Q: What are the target and the starting design, and how do they sit together?

A: The target is the HicA toxin of a toxin-antitoxin system from Nitrosomonas nitrosa: MLQSWHHDTPEKYIDPLLVTEYSYTMNKADKLIEKLRNSPNGIGFTDFEAALARLGWKFDRQSGSHRLWISPKGARLPLQANGPKAKGYQVKQFLKIYDQEEKI

The starting design is a 64-residue minibinder: MSKKKAKALLSKLSDEVQAELYQEAMEQVEESGEFPPIEDLSGEELDEFMDELEETFFEKVEKL

Predicted structure:
Amino acid sequence: MLQSWHHDTPEKYIDPLLVTEYSYTMNKADKLIEKLRNSPNGIGFTDFEAALARLGWKFDRQSGSHRLWISPKGARLPLQANGPKAKGYQVKQFLKIYDQEEKI
Amino acid sequence: MSKKKAKALLSKLSDEVQAELYQEAMEQVEESGEFPPIEDLSGEELDEFMDELEETFFEKVEKL
């Protein structure tokens, strides 16, 4: 007696709408990251934090001018504005974390 | 260190080196035992952590 095993596993069948949304999000993320790589010293602080939020980072807490953000994989990045601008070395630290998390 | 000196020193470093030194500074402050884990910091402790982190980062930049 042979038993034939067929089943649609949910992880092999991907909803076309879900694929489209993922592709759109990755395109936006790629453009956002490229902008940061090209001008890490030139981004406004509000724009930088908006970028983090769009990339799935979570704001954790604030004390005075210090703001703590958490990456999707749990890395911590403390931020502080430099007037209206982000601090370039904190943007560069963000990019290092992002690159590490995208690779594994 | 003055803002002018700090900017001049940073301008000599690649983006990769700046990120490496910032990560090293964060790890050093975290490993010092002076603070609870960063996720457990109070508001004042977050301010103190950040001040120490920035001081440590620029010490590393100066020595490079």

Every structure and every effect on binding here is computed, with none measured. The binder's second helix lies against a target helix bearing Tyr89, Lys92, Gln93 and Lys96. The loop that follows and the start of its third helix cover target strands bearing Arg61, Ser63, His66, Leu68, Arg76 and Pro78, and that third helix then runs on to Tyr89.

Q: Binder Leu46, in the third helix, rests on target Arg61 and Ser63. What does L46F do?

A: It scores far below the starting design. The ring leaves Ser63 and lies against Arg61, His66, Arg67 and Leu68, while binder Gln23 takes over from Ala19 on target Lys96. These contacts do not explain the drop, though the ring may fit awkwardly among its present neighbors.

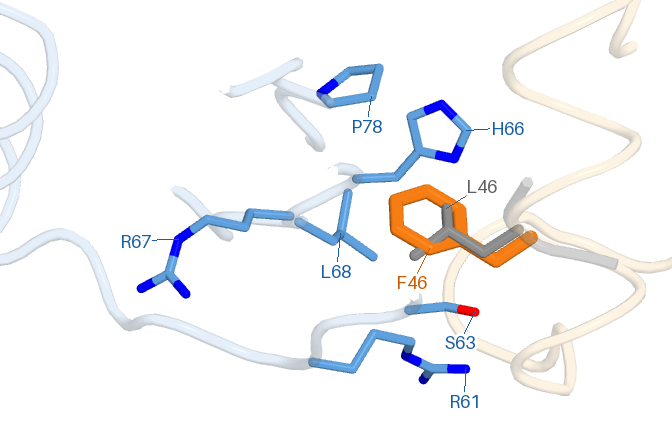
L46F beside target Arg61, Ser63, His66 and Leu68, with the old side chain gray, the new one orange and target residues blue. Each close-up shows one of several predicted models, with close polar atoms joined by dashes; only those that persist from model to model count as bonds in the text.

Q: Binder Asp15, in the second helix, leans on target Lys92 and forms a salt bridge with it. How does D15E fare?

A: The calculation strongly disfavors it, and the binder can no longer be placed reliably. The charge is unchanged, so glutamate's extra methylene probably puts the carboxylate in an unsuitable spot.

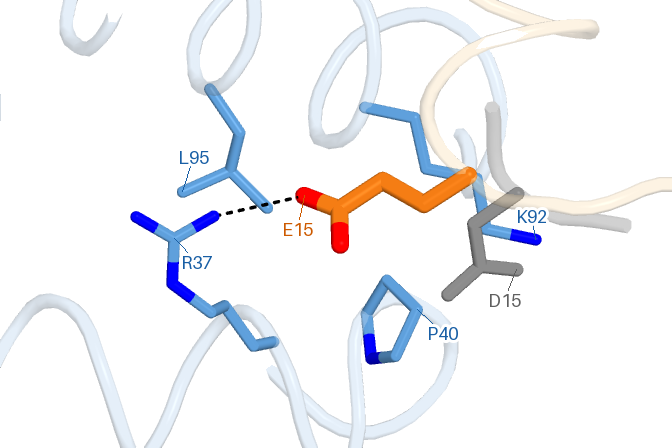
D15E with target Arg37, Pro40 and Lys92.

Q: In the third helix, binder Met50 touches target His66, Pro78 and Leu79, and binder Phe58 touches target Tyr89. What about M50F with F58Y?

A: This design falls far below the current lead, and its binding mode is uncertain. A rigid ring could crowd the space that flexible methionine fills, or the added hydroxyl could be poorly accommodated; the two cannot be separated.

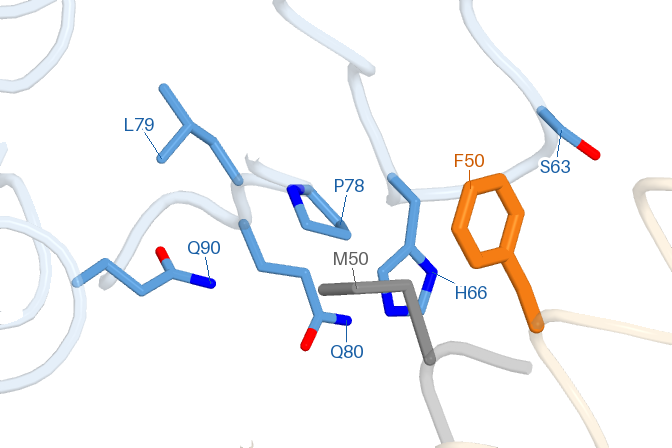
M50F with target His66, Pro78 and Leu79.

Q: Binder Glu39, in the loop, makes a backbone hydrogen bond to target Arg61 and a salt bridge to Arg76. What follows from E39S?

A: It is disfavored by the calculation. The backbone bond survives, but short, neutral serine cannot keep the salt bridge, which is the likely cost.

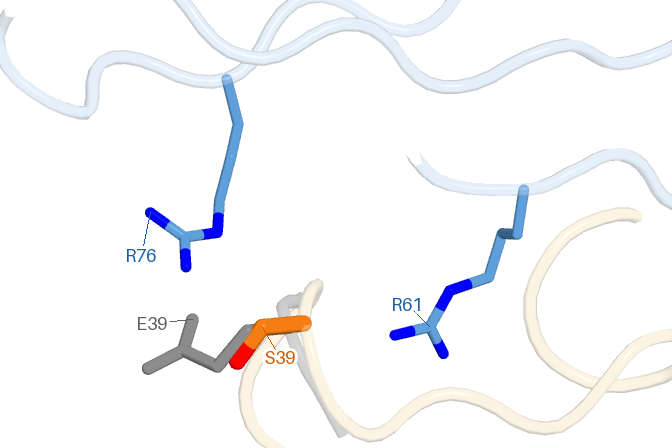
E39S with target Arg61 and Arg76.

Q: Binder Tyr22, in the second helix, lies against target Tyr89, Gln90 and Gln93 and hydrogen-bonds to Gln90. Suppose Y22W is combined with D15W, at the partner of target Lys92?

A: The pair scores far below the current lead, with no dependable placement. It removes a charge pair and adds two bulky rings, and either replacement could be responsible.

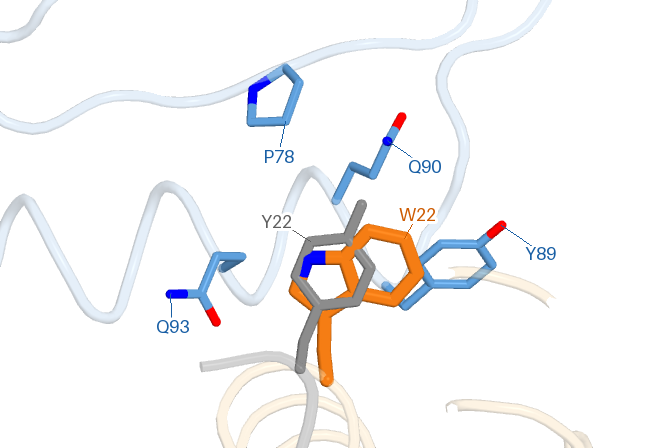
Y22W with target Tyr89, Gln90 and Gln93.

Q: In the third helix, binder Gly43 hydrogen-bonds through its backbone to target Ser63. Binder Glu54 forms a salt bridge with target Lys87 and both touches and hydrogen-bonds to Tyr89. How do G43A and E54K do together?

A: They are heavily disfavored, and the model cannot settle on a complex. Lysine may repel Lys87, and a methyl at position 43 may obstruct the close backbone approach.

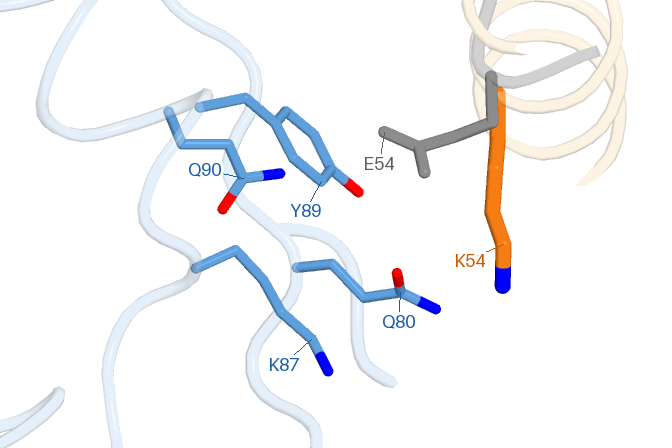
E54K with target Lys87 and Tyr89.

Q: Binder Glu20, in the second helix, only grazes target Lys96. What does E20D change?

A: It scores about level with the current lead and is not kept. Aspartate does form a salt bridge with Lys96, but a charge pair at the rim, competing with water, may be worth little.

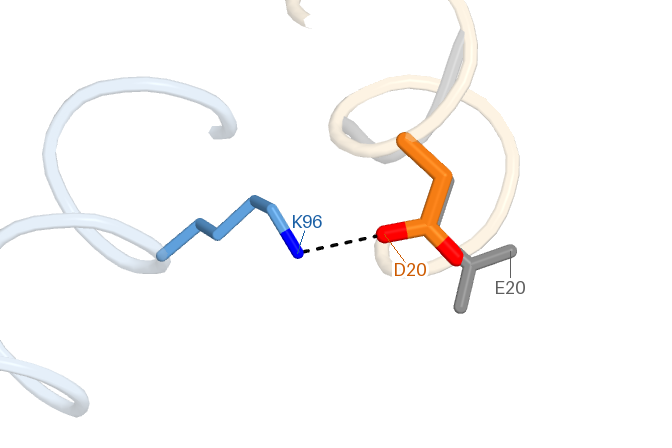
E20D with target Lys96.

Q: And M50E alone, where the binder's methionine meets target His66, Pro78 and Leu79?

A: That scores below the current lead. Glutamate hydrogen-bonds to His66 and Gln90 and still touches His66 and Pro78, but loses Leu79. The new bonds probably do not repay the cost of partly burying a charge.

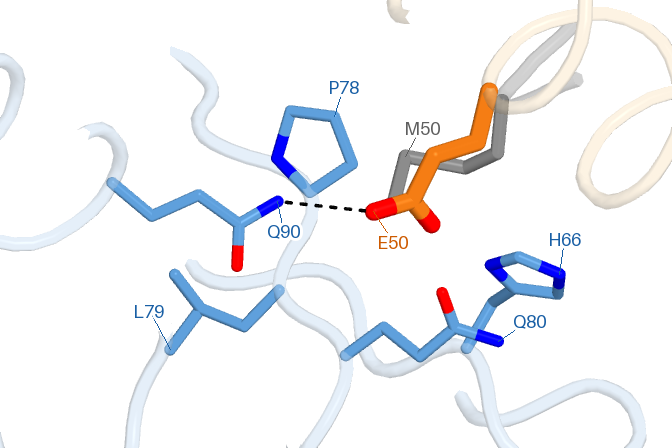
M50E with target His66, Pro78, Leu79 and Gln90.

Q: Binder Gln23, in the second helix, hydrogen-bonds to target Gln93, and binder Leu53, in the third, just brushes target Pro78. What happens with Q23P and L53Y?

A: The calculation disfavors them by a wide margin and leaves the binder's position in doubt. Proline tends to break helices, and tyrosine may be too large here, but neither is tested alone.

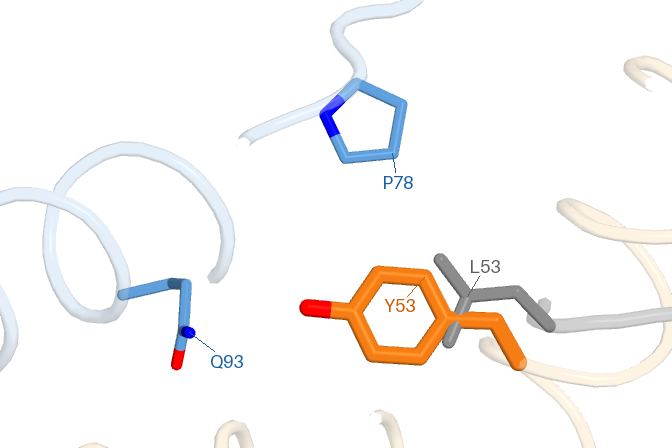
L53Y with target Pro78 and Gln93.

Q: Binder Tyr22 contacts target Tyr89, Gln90 and Gln93, and Met50 contacts His66, Pro78 and Leu79. What comes of Y22A with M50A?

A: This design is favored by the calculation and becomes the current lead, so both replacements carry forward. Ala22 touches only Gln93 and Ala50 only His66. Binder Leu53 now rests on target Pro78, and binder Gln23 lies against Lys96 and hydrogen-bonds to Gln100, although Glu39 loses its backbone bond to Arg61. Less bulk may let the helices settle better on the target; neither alanine can be credited individually.

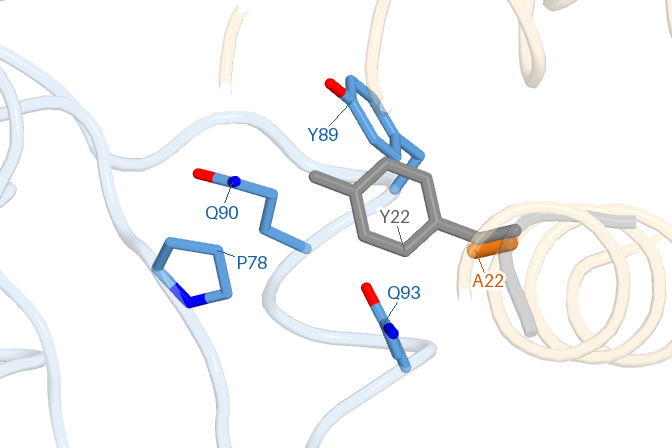
Y22A with target Tyr89, Gln90 and Gln93.

Q: Binder Gln18, in the second helix, touches and hydrogen-bonds to target Lys92. How does Q18K compare?

A: It lands far below the current lead, without a trustworthy bound arrangement. A hydrogen-bond acceptor gives way to a positive charge, which presumably repels Lys92.

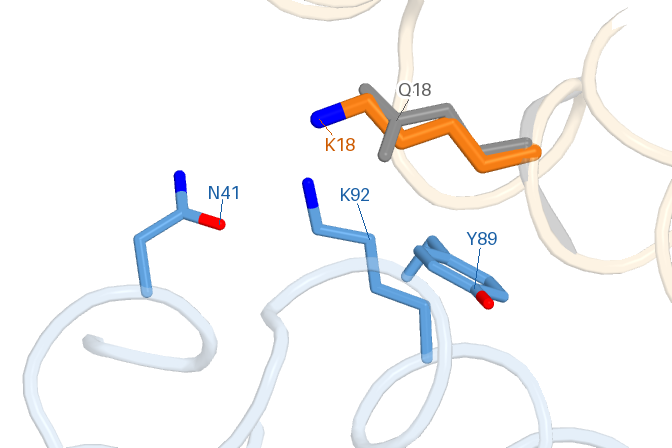
Q18K, overlaid on the current lead's pose, with target Tyr89 and Lys92.

Q: What about D15N with F58Y, at the binder's contacts with target Lys92 and Tyr89 respectively?

A: Together they are strongly disfavored, and the placement is unreliable. Asparagine keeps aspartate's size but cannot form the salt bridge. That may matter, although F58Y has also appeared in another sharply disfavored pair.

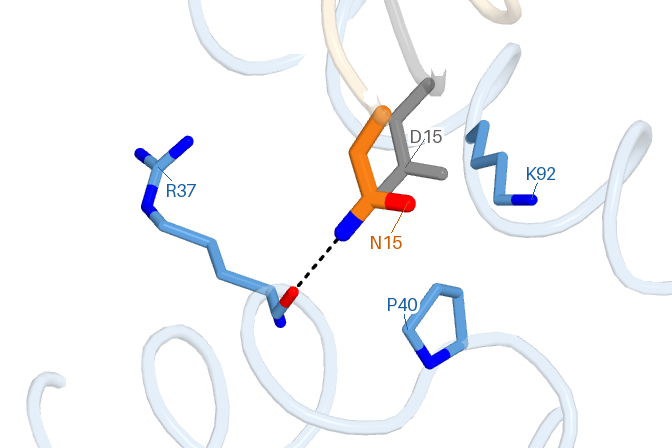
D15N with target Arg37, Pro40 and Lys92.

Q: Binder Ala22 sits against target Gln93. What does A22R bring?

A: A score far below the current lead, and no well-defined complex. Arginine probably crowds the site while bringing positive charge toward a helix already carrying Lys92 and Lys96.

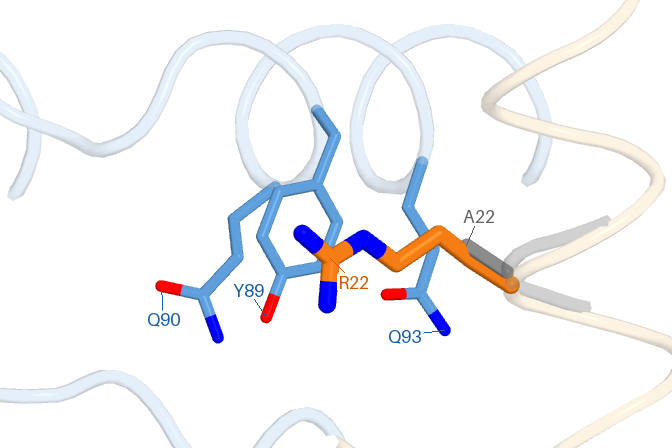
A22R, overlaid on the current lead's pose, with target Tyr89, Gln90 and Gln93.

Q: In the current lead, binder Leu46 touches just target Ser63. How does L46F fare in this setting?

A: It scores above the current lead and takes its place, joining the two alanines. The ring lies against Arg61, His66, Arg67, Leu68 and, this time, Pro78. Binder Met26 reaches target Arg76 and Glu39 regains its backbone bond to Arg61, while Ile38 loses its own and Asp47 loses its hydrogen bond to His66.

The same replacement was strongly disfavored in the starting design, so the alanines change its effect. Plausibly, shrinking Met50, one helical turn away, frees room for the ring beside Pro78.

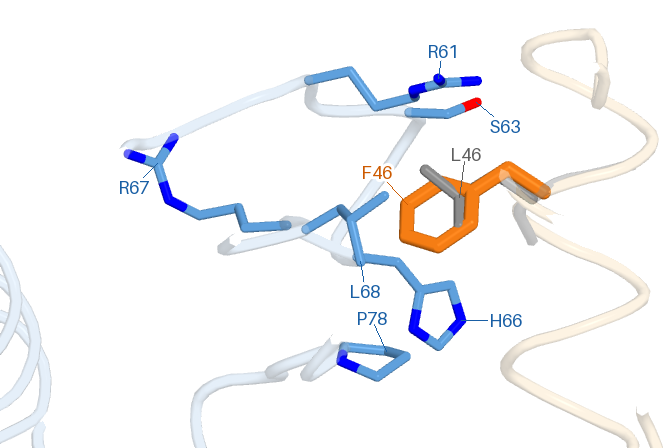
L46F with target Arg61, His66, Arg67, Leu68 and Pro78.

Q: Binder Gly43 has its backbone bond to target Ser63, and Ala50 touches target His66. What do G43H and A50E do?

A: The calculation disfavors them sharply and finds no convincing placement. Histidine may block the approach to Ser63, and glutamate at position 50 was already disfavored in the starting design, but their shares are unknown.

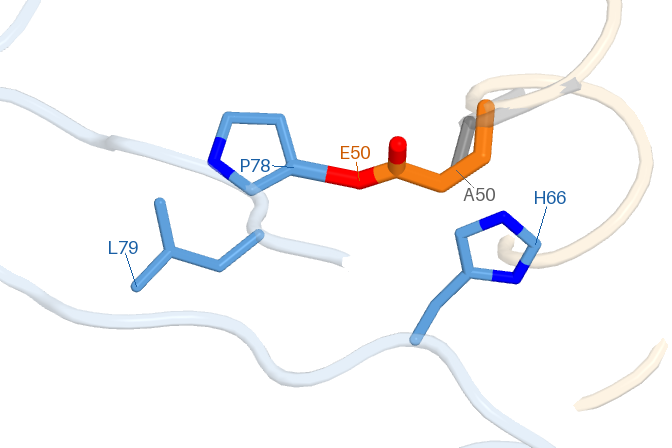
A50E with target His66, Pro78 and Leu79.

Q: Binder Asp15 still pairs with target Lys92. How does D15E do alongside the alanines and Phe46?

A: It scores far below the current lead, again with an uncertain binding mode. The same result in two settings suggests that side-chain length matters here.

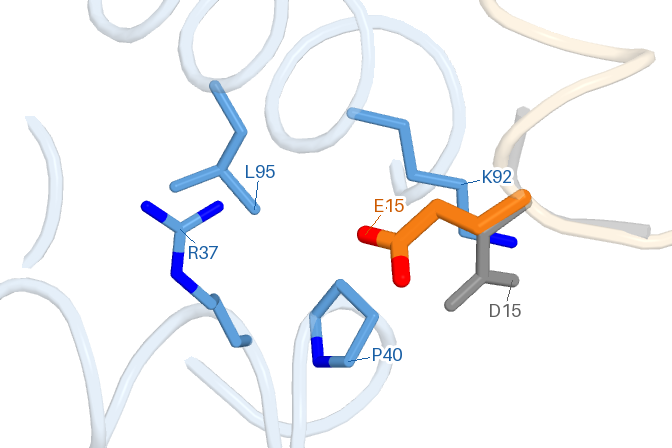
D15E, overlaid on the current lead's pose, with target Arg37, Pro40 and Lys92.

Q: Binder Gln23 touches target Lys96 and hydrogen-bonds to Gln100. What if Q23I accompanies D15E, at the Lys92 salt bridge?

A: The combination is strongly disfavored, and the binder has no reliable position. Isoleucine cannot make glutamine's side-chain hydrogen bonds, but D15E alone produces a large drop, so little is learned about position 23.

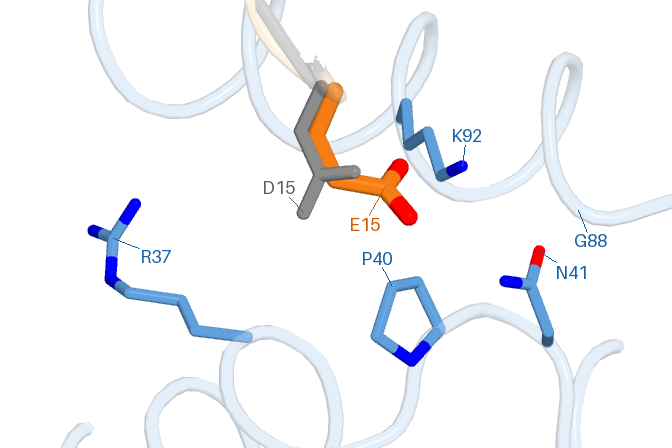
D15E, overlaid on the current lead's pose, with target Arg37, Pro40 and Lys92.

Q: Which design comes out best overall?

A: The one carrying Y22A, L46F and M50A, which scores above the start and has a confidently predicted interface: MSKKKAKALLSKLSDEVQAELAQEAMEQVEESGEFPPIEDLSGEEFDEFADELEETFFEKVEKL

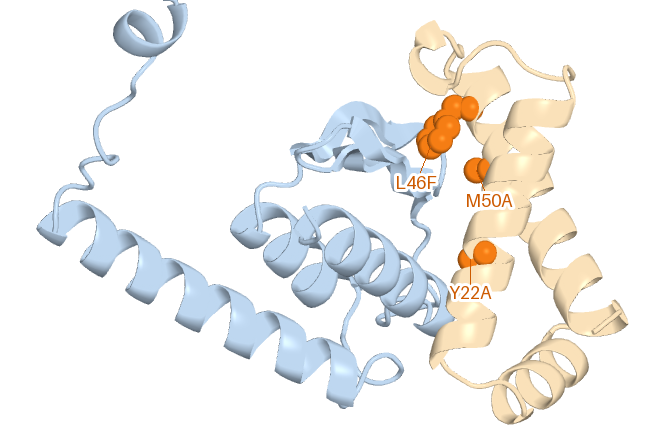
The final complex, with the target pale blue, the binder pale orange and side chains that differ from the start as orange spheres.

Q: What does this target want from a binder?

A: The predictions favor acidic and polar partners for its positive surface: short Asp15 and neutral Gln18 at target Lys92, and Glu39 at Arg76. The best design also pairs Glu16 with Lys96 and Glu54 with Lys87, rests Phe57 and Phe58 on Tyr89, and makes backbone hydrogen bonds from positions 39, 41 and 43 to Arg61 and Ser63, though these features are not tested in isolation.

On the target's strands, the predictions favor phenylalanine at binder position 46, seen only when positions 22 and 50 are both alanine. They disfavor lengthening Asp15, putting positive charge at 18 or 22, removing the acid at 39 and placing one at 50. Replacing Gly43 or putting proline in the second helix also looks risky, on the weaker evidence of paired replacements.